# Shaping a minibinder for a short-chain dehydrogenase/reductase

The target is a bacterial short-chain dehydrogenase/reductase, sdr.

Target sequence: MSINVTGKVIVITGASSGLGDATARHLAAQGARVVLGAWRLERIEAVAEAIRADGGEALALKTDVTRADQVKALVRLAVDSFGRVDVMINNAGLMPHSPLVRPTRQEL

Starting binder: MTYEEMKKKFERLVEEEIEEAKKKYPGFSEEKADILREIFEAVLDYLKKQNPGGEYNYDLKKIIRAFQIYPFFD

Here is the predicted structure of the unmutated complex.
């Protein structure tokens, strides 16, 4: 078990996929707070509920990852709810049909 | 390759990505590096589960590069 992610806030796009789902659950099990974004809200809400049922912390927000404003809203949720963002994982790019948005501090 | 061979190769490739991130983001801390290591440990566990007990033929460099991680600096 790694204590290096305990209390860290990690934003994950594409979180309804098998890899995104697994990554979110793993990090939350290590004590991270995860903020999940994907187009299919029902699927990422199920992931968040499973994490919370195991005692973890998770939030979900319907997010079109091709829209910079929605990715910014996802990051803003993490900041508003947990006071920080340490890392963002842009998992949607594993299916190369979506262009990646690279947020800067000023754009978030 | 075996799981252990894949694990060793994947971990080496992850360390290479961390070194590139340190060059790109001068404020990149060891704390951020440890977060990345944990993230990629989750990816490795997922890959194992997709082919349990089998032989692993993933393009590991492609997977790591497609899984884009953006550290935030305060």
């Amino acid at each position: 078990m790694s204590i290096n992610v305990t209390g860290k806030v990690i934003v994950i796009t594409g979180a309804s996929s098998g890899l995104g789902d697994a990554t979110a659950r793993h990090l939350a099990a290590q004590g991270a707070r995860v903020v999940l974004g994907a187009w299919r809200l029902e699927r990422i809400e199920a992931v968040a509920e499973a994490i919370r049922a195991d005692g973890g912390e998770a939030l979900a927000l319907k997010t079109d990852v091709t829209r910079a404003d929605q990715v910014k809203a996802l990051v803003r949720l993490a900041v508003d709810s947990f006071g920080r963002v340490d890392v963002m994982i842009n998992n949607a790019g594993l299916m190369p049909h979506s262009p990646l948005v690279r947020p800067t501090r000023q754009e978030l | 390759m075996t799981y252990e061979e894949m694990k060793k190769k994947f971990e080496r490739l992850v360390e290479e990505e961390i070194e590139e991130a340190k060059k790109k983001y001068p404020g990149f801390s060891e704390e951020k590096a440890d977060i990345l290591r944990e993230i990629f440990e989750a990816v490795l566990d997922y890959l194992k589960k997709q082919n349990p007990g089998g032989e692993y033929n993933y393009d590991l460099k492609k997977i790591i590069r497609a899984f884009q991680i953006y550290p935030f600096f305060d």

All structures and binding effects here come from computation, not measurement.

## The second helix and the loop before the strand

Q: Before we order a binder changing lysine 24 and phenylalanine 67 to prolines, does that hurt binding?

A: Yes, predicted binding suffers. Binder Phe67 rests against target Leu19, Ile89 and Asn91; proline loses Leu19 and only grazes the others, and the binder shifts. Position 24 makes no lasting contact, though proline could disturb its helix.

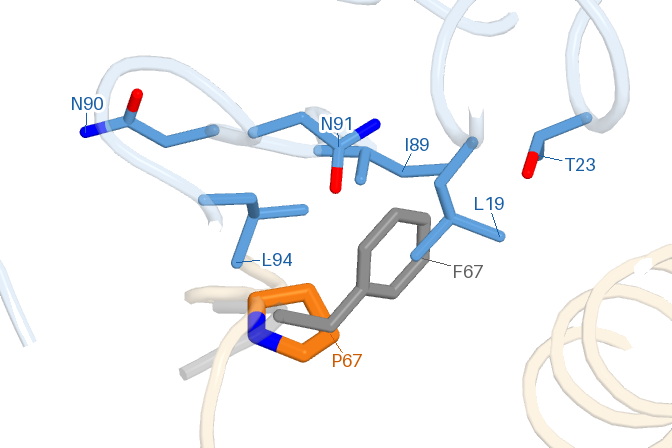
Phenylalanine 67 to proline, old side chain gray and new orange, with target residues including Leu19, Ile89 and Asn91 in blue. Only one of the repeated predictions is pictured each time, with dashes for its possible hydrogen bonds; only those that persist from model to model count as bonds in the text.

Q: Quick check on aspartate 34 to isoleucine with isoleucine 39 to proline: gain, loss, or wash?

A: A predicted loss. Both positions keep their partners, but binder Lys32 loses its salt bridge and hydrogen bond to target Asp86. Proline, lacking a backbone NH, may distort the second helix.

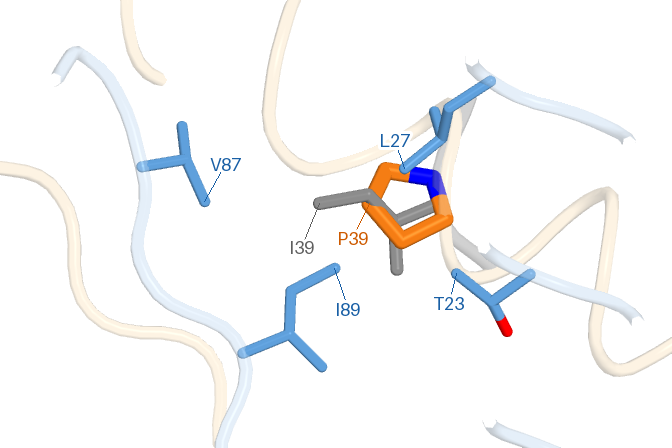
Isoleucine 39 to proline, beside target Leu27 and Ile89.

Q: How would you categorise glutamate 38 to aspartate with isoleucine 39 to serine: affinity-enhancing, reducing, or neutral?

A: Affinity-reducing, as modelled. Binder Glu38 hydrogen-bonds to target Ser2 and His26, while binder Ile39 covers target Leu27 and Ile89. This candidate cannot be placed reliably, so losing hydrophobic cover is only a possible explanation.

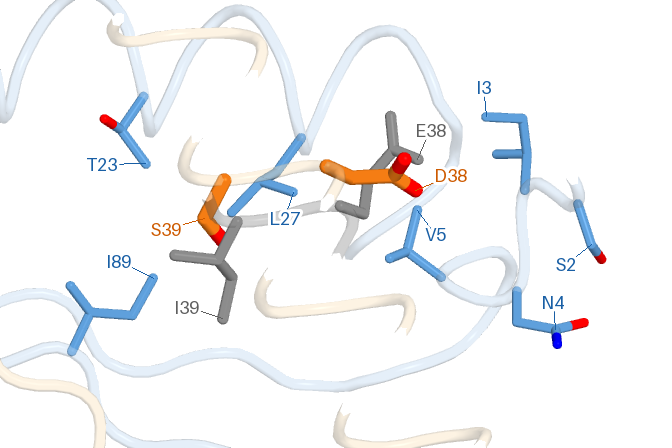
Glutamate 38 to aspartate and isoleucine 39 to serine, near target Ser2, Leu27 and Ile89.

## The strand and the helix face

Q: Good or bad for binding: aspartate 34 to glycine with tyrosine 70 to phenylalanine?

A: Very good, by prediction. Binder Phe70 keeps the backbone hydrogen bond to target Met88 and now leans on that residue instead of target Arg102. Binder Gly34 largely releases target Asn4. A ring without a hydroxyl may suit the greasy methionine, but either change could be responsible. Both enter the running best.

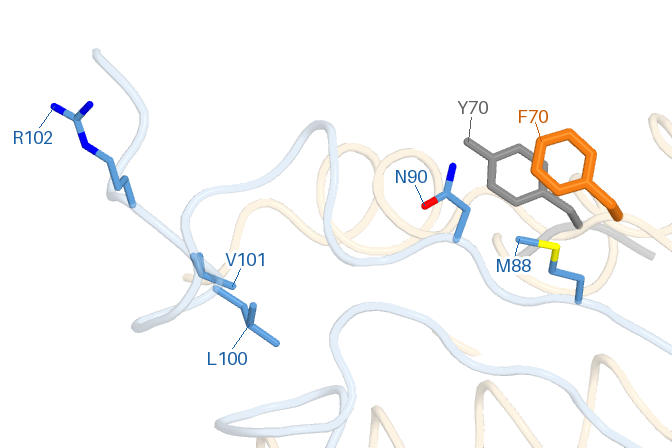
Tyrosine 70 to phenylalanine, beside target Met88, Asn90 and Arg102.

Q: Could you help me understand how glutamate 38 to aspartate with glutamine 68 to arginine affects recognition?

A: Predicted recognition suffers greatly. The binder moves, and its shorter Asp38 leaves target His26 and Leu27 for the backbone of Asn4 and Val5. Binder Arg68 retains backbone pairing with target Asn90 but loses glutamine's additional hydrogen bond there and its contact with target Leu94.

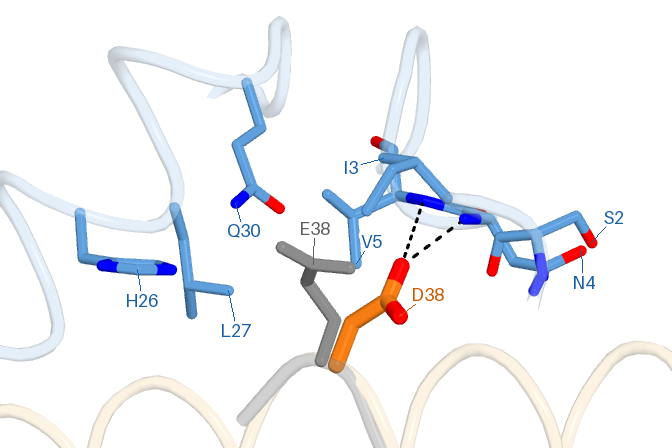
Glutamate 38 to aspartate, among target Asn4, Val5, His26 and Leu27.

Q: Excuse the basic question, but what do alanine 42 to lysine and tyrosine 58 to aspartate do to affinity?

A: They sharply reduce predicted affinity. Binder Ala42 nestles against target Thr23 and His26, where lysine may not fit; binder Tyr58 has no stable target contact. No trustworthy arrangement emerges, leaving the cause uncertain.

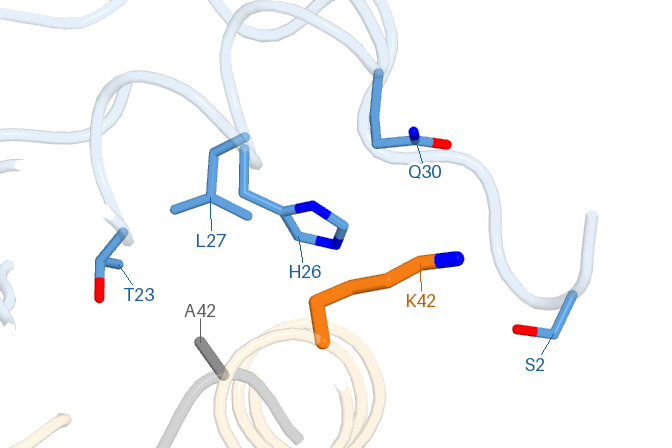
Alanine 42 to lysine, near target Thr23 and His26.

Q: Before glutamate 38 to aspartate and phenylalanine 67 to arginine go on the order sheet, do they hurt binding?

A: Yes, modelled binding suffers badly. Binder Asp38 again gives up target His26 and Leu27. Binder Arg67 hydrogen-bonds to target Thr23 and Asn91 but loses Ile89, and its charge probably sits poorly beside target Leu19.

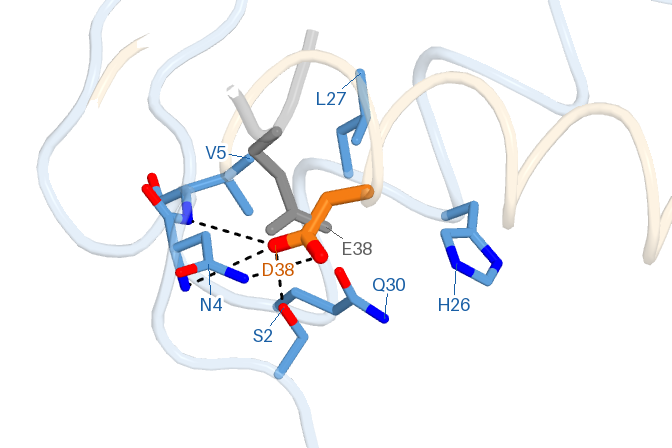
Glutamate 38 to aspartate, with target Ser2, Asn4 and His26.

Q: Gain, loss, or wash: alanine 42 to serine with isoleucine 69 to glutamine?

A: A large computed loss. Binder Ser42 keeps target His26 but loses Thr23. Binder Gln69 trades faint hydrophobic contacts for a hydrogen bond to target Asn90. The binder shifts, and its Glu38 loses contacts at target Asn4, His26 and Leu27, perhaps outweighing the new bond.

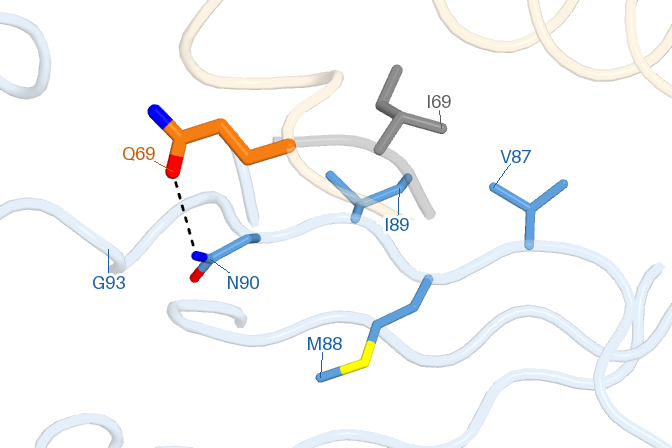
Isoleucine 69 to glutamine, beside target Val87, Ile89 and Asn90.

Q: Is glutamate 38 to asparagine with glutamine 68 to alanine affinity-enhancing, reducing, or neutral?

A: Strongly affinity-reducing, by prediction. In the repositioned binder, Asn38 hydrogen-bonds to target Ile3, His26 and Gln30, abandoning Ser2 and Asn4. Binder Ala68 keeps only the backbone bond to target Asn90. New hydrogen bonds apparently need not repay lost ones.

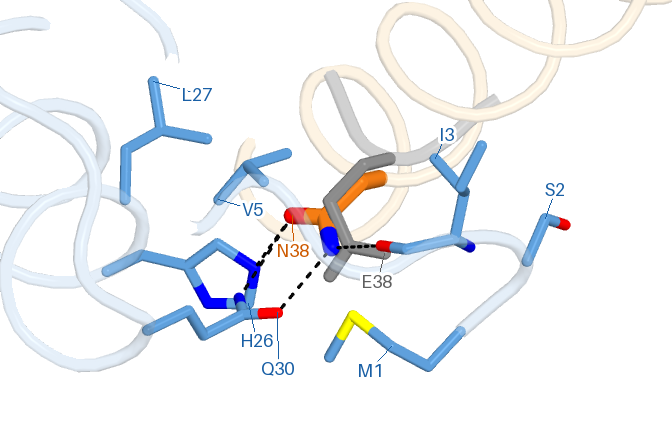
Glutamate 38 to asparagine, among target Ile3, His26 and Gln30.

Q: Good or bad: isoleucine 35 to phenylalanine with isoleucine 39 to tryptophan?

A: Very bad for expected binding. The binder's isoleucines fit against target Val5, Lys8, Val87, Leu27 and Ile89. Aromatic rings may overcrowd this patch, although the candidate has no dependable placement to confirm it.

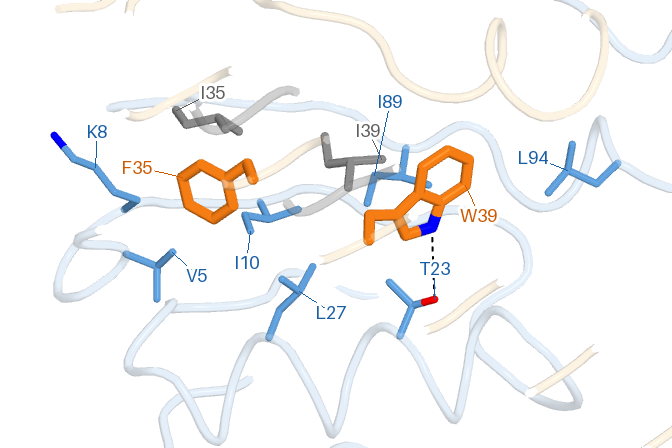
Isoleucine 35 to phenylalanine and isoleucine 39 to tryptophan, near target Val5, Leu27 and Ile89.

Q: I wonder, how does glutamate 38 to aspartate with proline 71 to phenylalanine affect recognition?

A: Predicted recognition improves, and both changes join the running best. Binder Phe71 settles onto target Val87, which proline only brushes, while binder Asp38 hydrogen-bonds to target Ser2 and Asn4. The binder shifts, bringing its Glu17, Ala21 and Tyr25 onto target Leu100 and Val101 while its Lys32 releases target Asp86. Since Asp38 also appears in losing candidates, its value probably depends on its company.

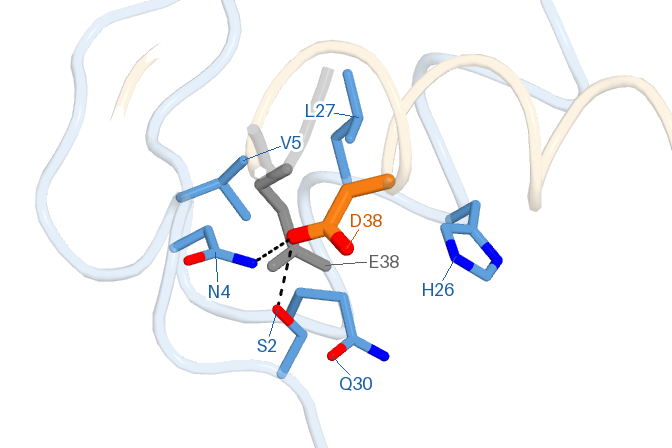
Glutamate 38 to aspartate, near target Ser2, Asn4 and Val5.

## The flanks of the interface

Q: A basic question: what do lysine 32 to glutamine and arginine 65 to methionine do to affinity?

A: They reduce computed affinity. Binder position 32 has no persistent contact either way, and position 65 goes from skimming target His97 through Leu100 to skimming only Leu100. These marginal contacts do not readily explain the result.

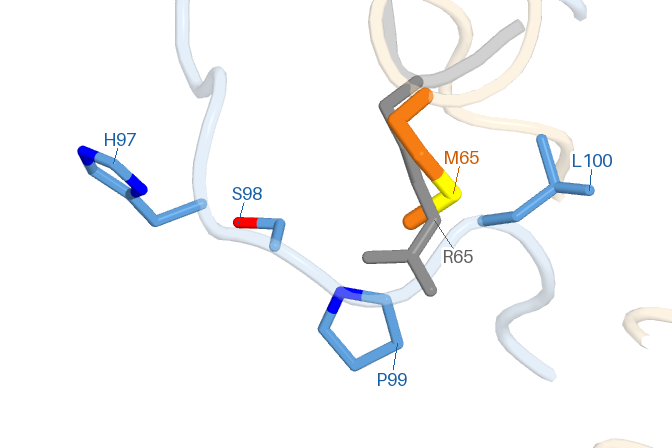
Arginine 65 to methionine, beside target His97 through Leu100.

Q: Before we order glutamate 17 to aspartate with phenylalanine 67 to methionine, does it hurt binding?

A: Yes, predicted binding suffers. The binder's shorter Asp17 scarcely reaches target Leu100, and binder Met67 keeps target Leu19 but loses Ile89 and Asn91. Contacts with target Val101 also thin out. Reach and ring shape may both matter.

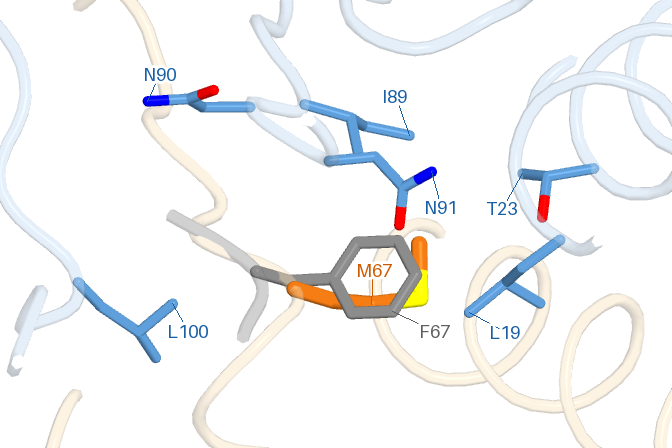
Phenylalanine 67 to methionine, among target Leu19, Ile89 and Asn91.

Q: Quick check on tyrosine 46 to glutamate with aspartate 74 to alanine: gain, loss, or wash?

A: A predicted gain, and the running best takes both. Binder Glu46 lies against target Gly18, Leu19 and Ala22 just as tyrosine does, and position 74 has no steady partner. Elsewhere, binder Gly34 gains a backbone hydrogen bond to target Asn4 and binder Phe73 meets target Lys8, while other contacts lapse. The cause remains unclear.

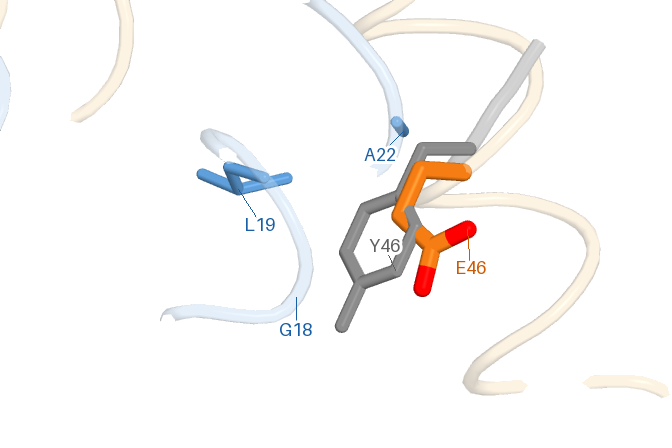
Tyrosine 46 to glutamate, against target Gly18, Leu19 and Ala22.

## Along the second helix

Q: How would you categorise glutamate 41 to isoleucine with leucine 47 to methionine?

A: Strongly affinity-reducing, as computed. Binder Glu41 lies along target His26, which the shorter, branched isoleucine hardly reaches. Position 47 only grazes target Leu19 either way. Binder Gly34 also loses target Asn4, and binder Phe67 loses target Leu19, suggesting a wider disturbance.

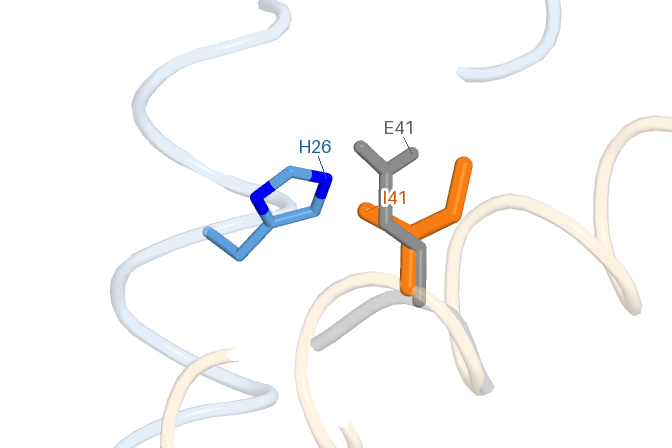
Glutamate 41 to isoleucine, beside target His26.

Q: Good or bad for binding: isoleucine 35 to threonine with phenylalanine 73 to tyrosine?

A: Very bad, by prediction. Binder Thr35 hydrogen-bonds to the backbone of target Asn4 but loses Val5. Binder Tyr73 leaves target Lys8 and Asp86 for Pro103 and Thr104. The new polar bonds seem not to replace the lost packing.

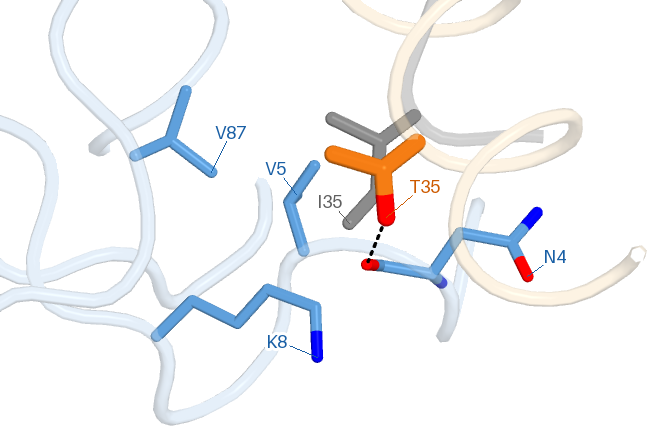
Isoleucine 35 to threonine, among target Asn4, Val5 and Lys8.

Q: Could you explain how isoleucine 39 to methionine with alanine 42 to proline affects recognition?

A: Modelled recognition suffers. Binder Met39 adds target Thr23 and binder Pro42 adds target Ala22, yet the binder's Gly34 and Val43 lose target Asn4 and Leu19, respectively. A mid-helix proline may cost more than the extra contacts return.

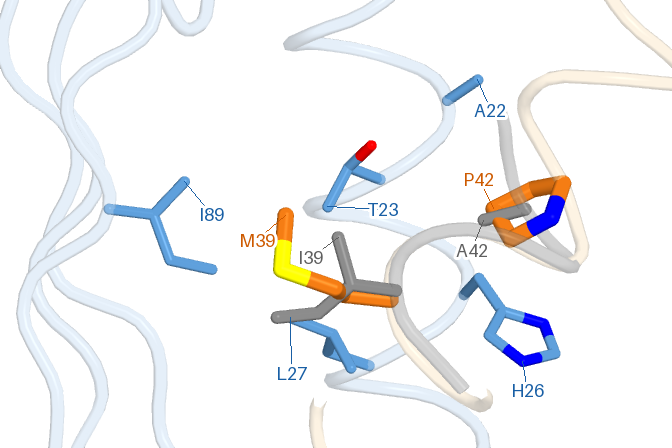
Isoleucine 39 to methionine and alanine 42 to proline, near target Ala22, Thr23 and Leu27.

## The whole interface

The overall best, predicted to bind far better than the start, carries Gly34, Asp38, Glu46, Phe70, Phe71 and Ala74.

Final binder: MTYEEMKKKFERLVEEEIEEAKKKYPGFSEEKAGILRDIFEAVLDELKKQNPGGEYNYDLKKIIRAFQIFFFFA

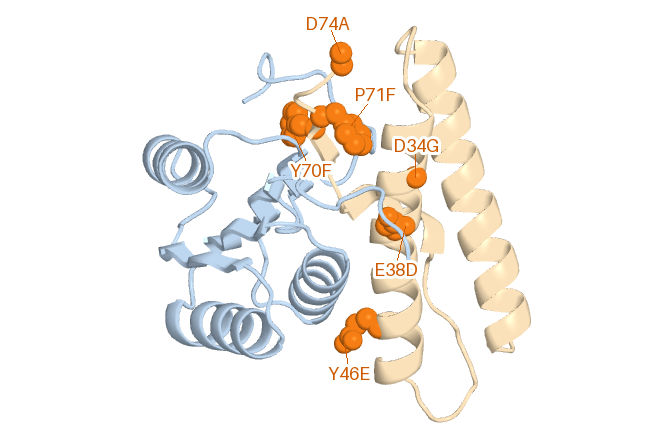
The final complex, target pale blue and binder pale orange, with side chains that differ from the start as orange spheres.

The predictions favor a binder strand that pairs with the target's backbone and offers hydrophobic rings. Binder Gln68, Phe70 and the adjoining Phe72 pair with target Asn90, Met88 and Asp86. Binder Phe67 covers target Leu19 and Ile89, and binder Phe71 meets target Val87 and Val101. Alongside, binder Glu17, Ala21, Tyr25 and Ile69 hold the target loop around Leu100 and Val101.

On the binder's second helix, they favor isoleucines at 35 and 39 against target Val5, Leu27 and Ile89, an acidic residue at 38 bonding to target Ser2 and Asn4, and a long Glu41 and small Ala42 against target His26.

Because changes come in pairs, these preferences remain inferences. With that caution, the predictions argue against helix prolines, polar or bulky aromatic residues at 35 and 39, enlarging Ala42, and replacing Phe67 or Gln68.